Engineer: A loop phenylalanine, met by several binder side chains at once, marks this site on corrinoid adenosyltransferase from Bacteriovoracales.

The target is: MAKSKVYTRSGDKGQTGLVGGSRISKGSDLIDLYGEVDELNSHLGVATTLINDKALLEDLHTIQVKLFDLGSNLACEVEKRLQFKLPQLSKQDVDWLEQKIDKLDTELEPLKYFVLPGGSQACAVLHVCRTVCRRVERKMVAHLAVEDTPESSREYINRLSDYFFVLSRYINKVEGKAEIYWVPKKD

The starting nanobody is: EVQLVESGGGLVQPGRSLTLSCAASGFTFDRYIMGWYRQAPGKQRELVAAIANEGAKYADSVKGRFTISRDNAKNSIYLQMNSLRPEDTALYYCARYRYLGELGGSLVWGQGTQVTVSS

Structure prediction before any mutation:
Amino acid sequence: MAKSKVYTRSGDKGQTGLVGGSRISKGSDLIDLYGEVDELNSHLGVATTLINDKALLEDLHTIQVKLFDLGSNLACEVEKRLQFKLPQLSKQDVDWLEQKIDKLDTELEPLKYFVLPGGSQACAVLHVCRTVCRRVERKMVAHLAVEDTPESSREYINRLSDYFFVLSRYINKVEGKAEIYWVPKKD
Amino acid sequence: EVQLVESGGGLVQPGRSLTLSCAASGFTFDRYIMGWYRQAPGKQRELVAAIANEGAKYADSVKGRFTISRDNAKNSIYLQMNSLRPEDTALYYCARYRYLGELGGSLVWGQGTQVTVSS
């Protein structure tokens, strides 16, 4: 009977295997980045359980697949990513997010006030996705040189956080929930 | 192609007033939160004030003395600075927030205008 591929024991000694079998003693930054993307994707999974619109769910699934592809590239040595035929992000993936943002934005009024995260549960979870997405971006910028960064991935993560913000507002609108505003006190 | 152009800085005496302006171009103005940041020599850039289309938020150090405003017809924001103090001396930057506006994160910056408060 074949052994399960869910785990390997090579990581038990404080080292984690990267895609392609390589081990890197500095892999703590790469494993951290992979783990951050995995966390983001997990929060997005929670959001999908709270959203009933089939077209939106298809979009979110597409995003989850792209996040998995990104994670696989982050866990792989740069020179081996194409050798192993890992799926690559591209400019078209960023354009796709921009098109989705633009469509959602046509349904939304300009903001009068700053918004607080909240309203529907789906909106609240999408705000968690947004903030985790921005943490992923900060860590990618802090830990990866431009030449080591998977193609289009910084742009994708940057745009994805904007998508979560716009979607969170749209979800409140279609669920009939009021935006929660931060309203400045008049002194 | 996004441009933010600040103006109105200068040398003023403590207790006096000054108005900064920022003209914006290259984007749909009313979709963005705008703000003023400042950076004194040797310090980190810090928020002074931010404004959505109507609501505004202020740093505690300037609250009650500074007023941010915006004019969407002119694609501009303003900072009215009253009761100026020497510690307000800084390079003041106009900033555009990310689309649909959370505070912080990656911002688009102008080149800055110097404000010096000295007797």

Analyst: That residue is target Phe114. Numbering runs sequentially along each chain, not by an antibody scheme. All structures and binding effects here are computed, not measured. Each variant is compared with its parent, the best design so far.

Engineer: Is Glu54Trp, in the binder's CDR2, deleterious to binding?

Analyst: Yes, severely, by prediction. Glu54 rests against target Lys112, and their backbones hydrogen-bond. The variant has no reliable pose, so poor accommodation of the bulky indole is only an inference.

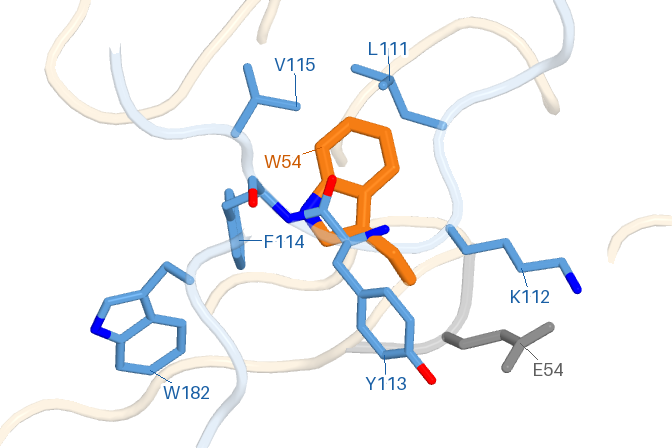
Glu54Trp overlaid on the parent's pose near target Lys112 and Tyr113, with the old side chain gray, the new orange and target residues blue. These views use one predicted model apiece and draw its polar contacts as dashes; a bond that most other predictions lack is treated as absent in the text.

Engineer: Would Ala50Leu with Glu54Tyr bind better or worse than the parent?

Analyst: Far worse, the prediction says. Both changes enlarge CDR2 residues, which meet target Phe114 and Lys112 respectively. Crowding is plausible, but no dependable pose emerges, and neither change can be blamed alone.

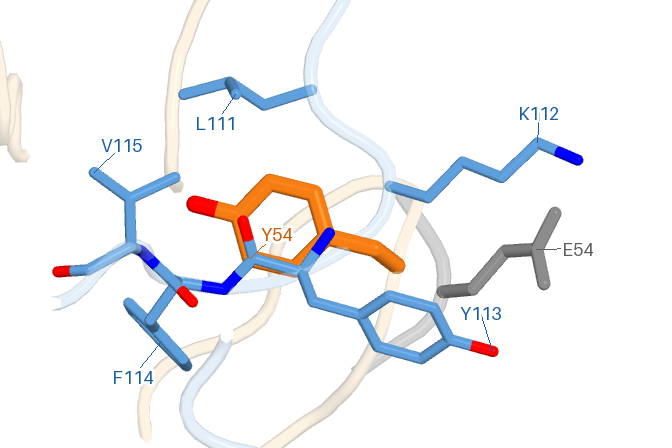
Glu54Tyr overlaid on the parent's pose beside target Lys112 and Phe114.

Engineer: Is Asn53Phe enhancing, neutral or detrimental for affinity?

Analyst: Detrimental, as modelled. Asn53 in CDR2 hydrogen-bonds to the backbone of target Leu111 through both backbone and side chain. A phenyl ring cannot supply the side-chain bond, though the variant's placement is uncertain.

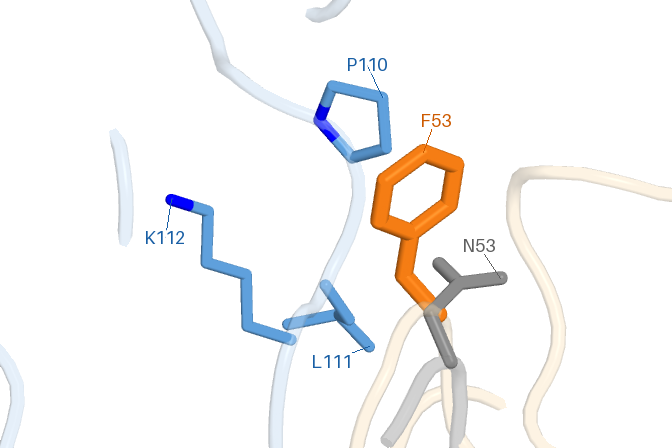
Asn53Phe beside target Pro110, Leu111 and Lys112.

Engineer: How would Arg31Trp, Ala56Thr and Leu107Arg together alter engagement?

Analyst: They greatly strengthen predicted engagement, and this becomes the parent. In CDR1, Trp31 trades arginine's salt bridge to target Asp105 and hydrogen bond to Leu108 for broad packing across Asp105, Leu108, Glu109 and Pro110. In CDR3, where Leu107 had no lasting contact, Arg107 pairs with target Glu137 and Asp162, despite the nearby positive Arg134. Binder position 56 stays peripheral. The pose also shifts, moving binder Arg98's salt bridge from target Asp162 to Asp105, so no single change earns the credit.

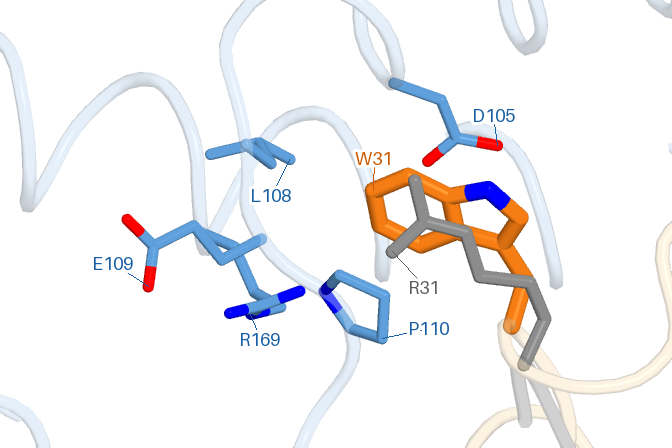
Arg31Trp with target Asp105, Leu108, Glu109 and Pro110.

Engineer: Does Tyr99His, in CDR3, bring stronger binding?

Analyst: No, predicted binding weakens. Histidine keeps the hydrogen bond to target Val115's backbone and still meets Arg130 and Phe165, but loses packing against Val115 and His127. The smaller ring probably fills this space less well.

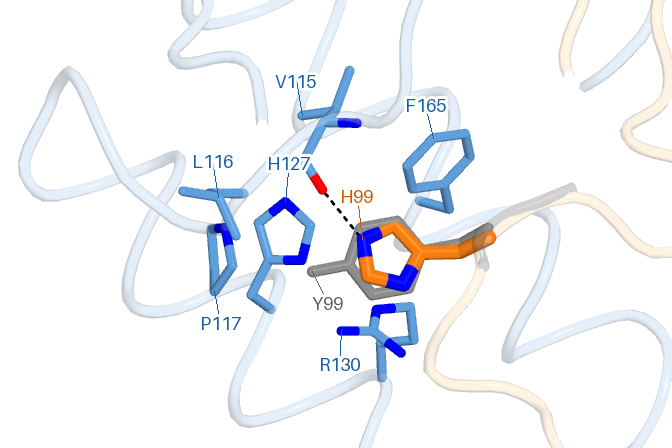
Tyr99His among target Val115, His127, Arg130 and Phe165.

Engineer: Is Ala52Thr with Asn53Pro harmful?

Analyst: Yes, the computed loss is large, with no trustworthy pose. Binder Ala52 fits against target Tyr113 and Phe114, while Asn53 bonds to target Leu111. Threonine adds a branch and proline lacks a backbone NH, so either could upset this close fit.

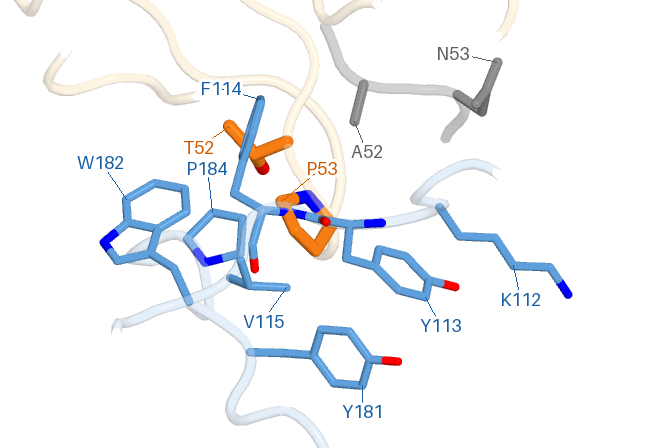
Ala52Thr and Asn53Pro overlaid on the parent's pose near target Tyr113 and Phe114.

Engineer: Would Ile33Thr, in CDR1, bind better or worse?

Analyst: Worse, by prediction. Both side chains touch target Phe114, but the smaller, polar threonine probably covers its hydrophobic ring less effectively.

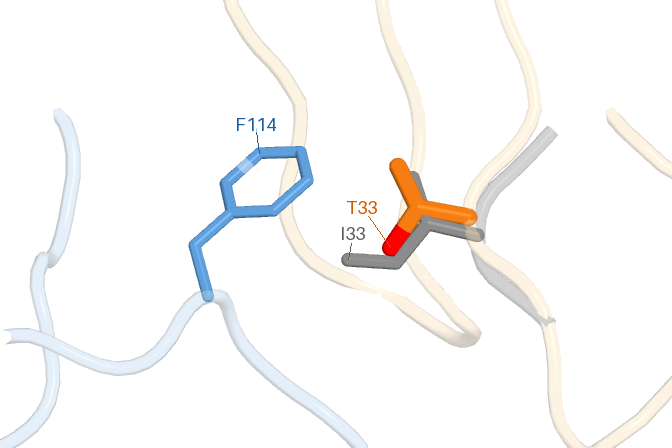
Ile33Thr beside target Phe114.

Engineer: How would you classify Glu54Asp, Tyr99Asn and Arg107Ser together?

Analyst: Detrimental to predicted affinity. Binder Asp54 loses hold of target Tyr113, Asn99 no longer reaches target His127 or Arg130, and Ser107 gives up the salt bridges to target Glu137 and Asp162. All three side chains are shorter, and their shares of the loss cannot be separated.

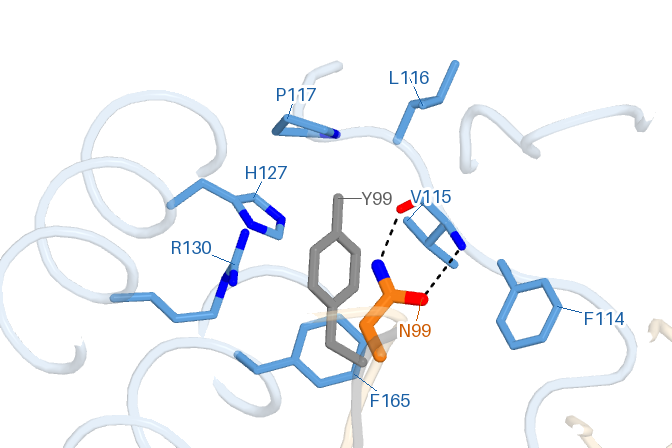
Tyr99Asn among target Val115, His127, Arg130 and Phe165.

Engineer: What would Asn53Ser do to engagement?

Analyst: It weakens modelled engagement. Serine keeps the hydrogen bonds to target Leu111, so the local contacts do not explain it. Elsewhere, binder Glu54 and Glu102 lose packing against target Tyr113 and Arg134 respectively, which may contribute.

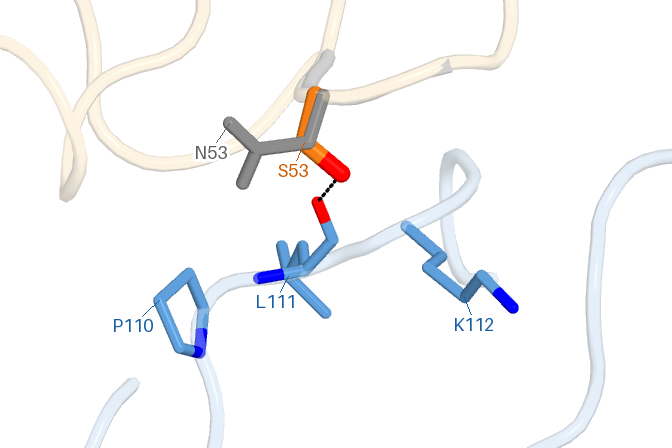
Asn53Ser beside target Pro110, Leu111 and Lys112.

Engineer: Do Glu102Asp and Leu103Tyr, in CDR3, give stronger binding?

Analyst: Yes, stronger binding is predicted, and both carry forward. Glu102 bridges to target Arg130 and Arg134 but lies near the negative Asp162. The shorter Asp102 keeps the Arg134 bridge without that neighbour, perhaps easing repulsion. Binder Tyr103 only grazes Arg134, where leucine had no steady contact, and binder Arg107 loses its Asp162 bridge. The contacts leave open which change helps.

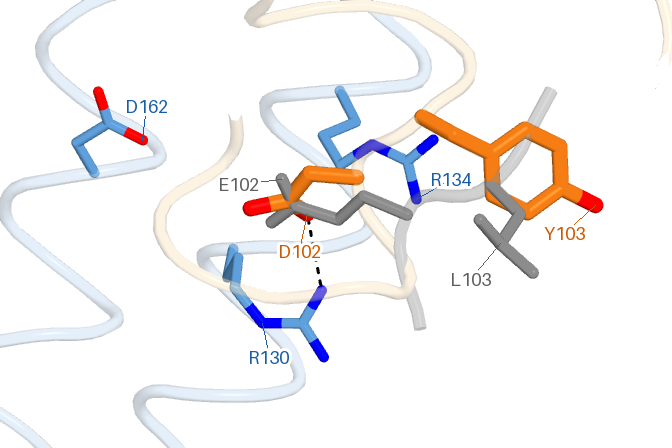
Glu102Asp and Leu103Tyr with target Arg130, Arg134 and Asp162.

Engineer: Is Gly55Ala, in CDR2, deleterious?

Analyst: Yes, in the prediction. Alanine gains packing against target Tyr113 and Phe114, but the backbone bond to Lys112 disappears, as does binder Glu54's hydrogen bond to Tyr113. Glycine probably permits a backbone shape worth more than the added methyl.

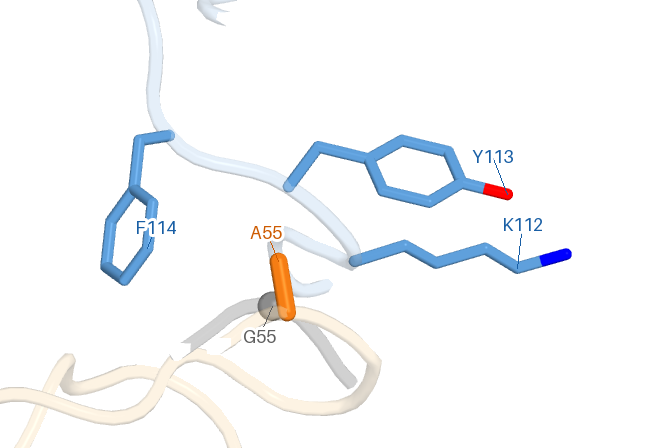
Gly55Ala beside target Lys112, Tyr113 and Phe114.

Engineer: Would Gly105Ser, in CDR3, bind better or worse?

Analyst: Better, as computed, and it becomes the parent. Glycine only brushes target Arg134 and Asn158, whereas serine hydrogen-bonds to the first through its hydroxyl and the second through its backbone. Binder Gly104 and Arg107 also gain contact with Asn158, suggesting a better-seated loop.

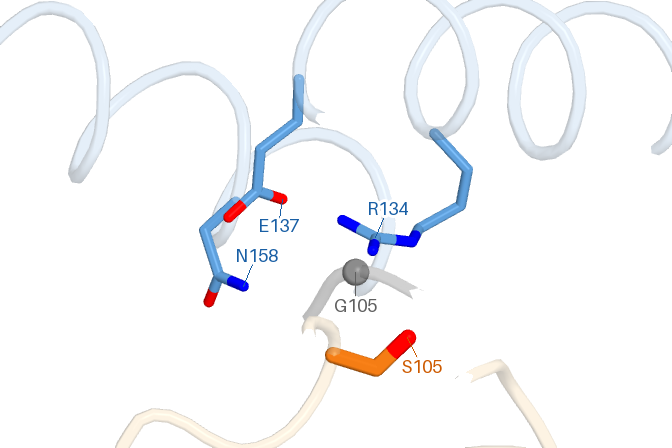
Gly105Ser with target Arg134, Glu137 and Asn158.

Engineer: Are Arg98His, Tyr99Phe and Gly104Arg together enhancing, neutral or detrimental?

Analyst: Strongly detrimental by prediction, without a credible pose. In the parent's CDR3, Arg98 pairs with target Asp105, Tyr99 now hydrogen-bonds to target Ser161, and Gly104's backbone bonds to target Asn158. Lost charge, a missing hydroxyl or added bulk could each matter.

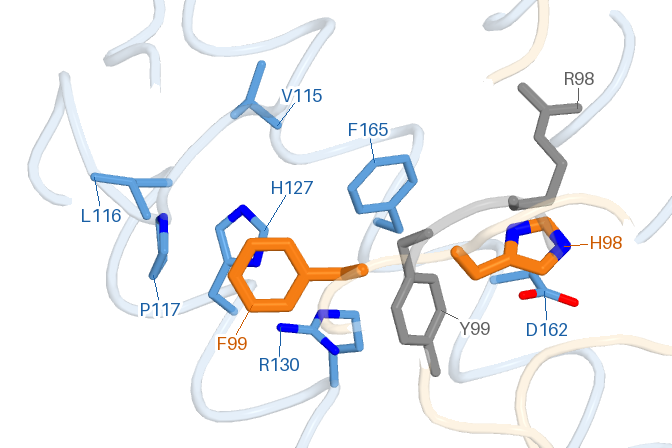
Arg98His and Tyr99Phe near target Arg130, Asp162 and Phe165.

Engineer: How would Trp31Asp, Lys57Val and Arg98Lys affect engagement?

Analyst: They weaken predicted engagement greatly. Asp31 replaces tryptophan's broad packing with a negative charge beside target Asp105. Binder Val57 still meets target Phe114 and Trp182, and binder Lys98 keeps the Asp105 bridge. That makes Trp31Asp the likeliest cause, but it is not isolated, and binder Tyr99 also loses target Arg134 and Ser161.

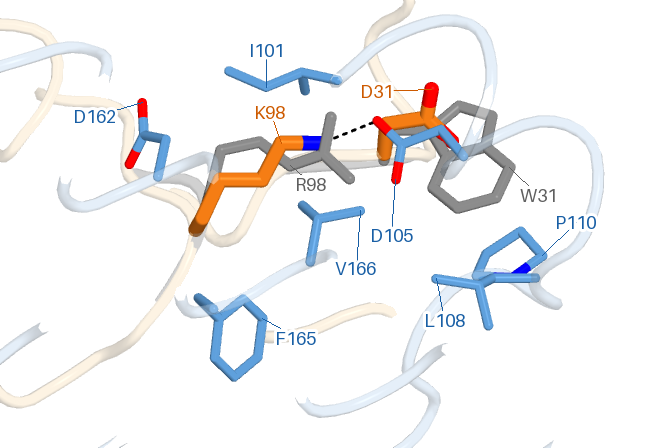
Trp31Asp and Arg98Lys near target Asp105, Pro110 and Asp162.

Engineer: Do Asp30Ser, Gly55Ile and Arg107Phe strengthen binding?

Analyst: No, expected binding falls sharply, and the pose is unresolved. Asp30 in CDR1 hardly reaches target Pro110, so the other changes are likelier causes. Isoleucine may disrupt the backbone bond to target Lys112, as alanine does, and phenylalanine cannot keep Arg107's salt bridges, now to target Glu137 and Glu155.

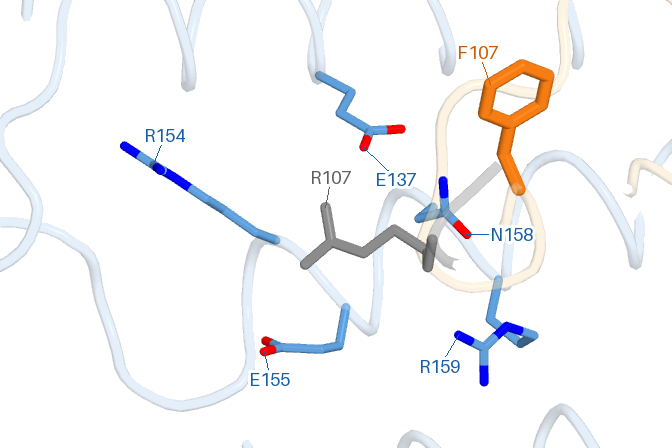
Arg107Phe overlaid on the parent's pose near target Glu137, Glu155 and Asn158.

Engineer: Is Thr56Ala, in CDR2, deleterious?

Analyst: No, it is predicted to be about neutral, and the parent keeps threonine. Either residue merely skims target Phe114, Trp182 and Pro184. This reversal suggests that Ala56Thr added little to the earlier gain.

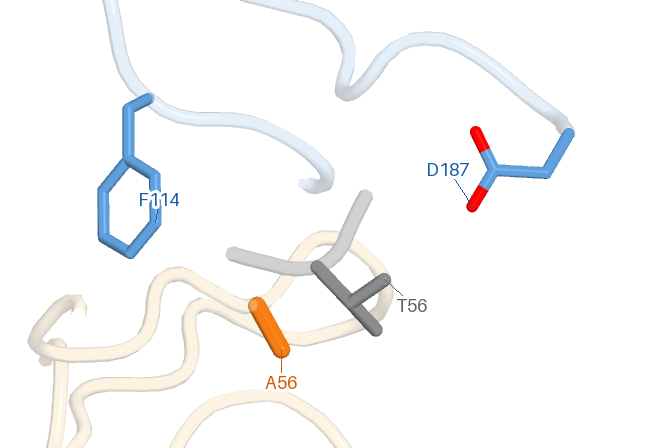
Thr56Ala with target Phe114 and Asp187.

Engineer: Which design is best overall?

Analyst: The one carrying Arg31Trp, Ala56Thr, Glu102Asp, Leu103Tyr, Gly105Ser and Leu107Arg. It is predicted to bind far better than the start, with a confidently modelled interface.

Its sequence is: EVQLVESGGGLVQPGRSLTLSCAASGFTFDWYIMGWYRQAPGKQRELVAAIANEGTKYADSVKGRFTISRDNAKNSIYLQMNSLRPEDTALYYCARYRYLGDYGSSRVWGQGTQVTVSS

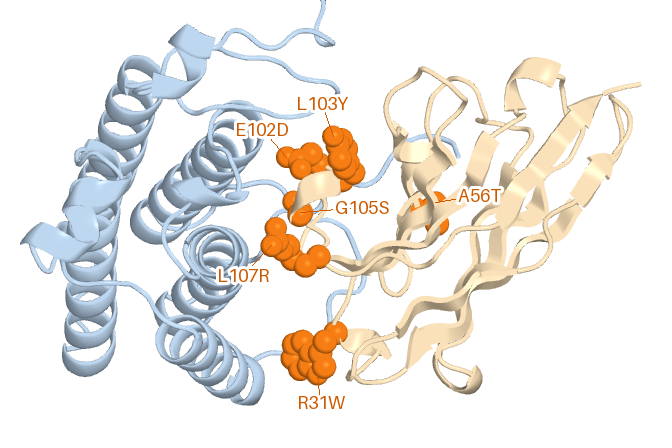
The final complex, with the target pale blue, the binder pale orange and side chains that differ from the start as orange spheres.

Engineer: So what does this target want from a binder?

Analyst: Along the target's loop from Leu108 to Phe114, the predictions favor close packing and backbone pairing. The binder supplies a broad aromatic at 31, hydrophobic Ile33, small alanines at 50 and 52, and the hydrogen-bonding run of Asn53, Glu54 and Gly55.

Against the helices, they favor matched charges and polar bonds from CDR3: positive residues at 98 for target Asp105 and at 107 for target Glu137 and Glu155, a short acid at 102 for target Arg134 and Arg138, tyrosine at 99 and serine at 105. Support for positions 31, 50, 52, 98, 102 and 107 comes from combined changes, so it is less certain.

They disfavor bulky replacements at binder positions 53 and 54, even a methyl at 55, smaller side chains at 33, 53 or 99, and probably an acid facing target Asp105.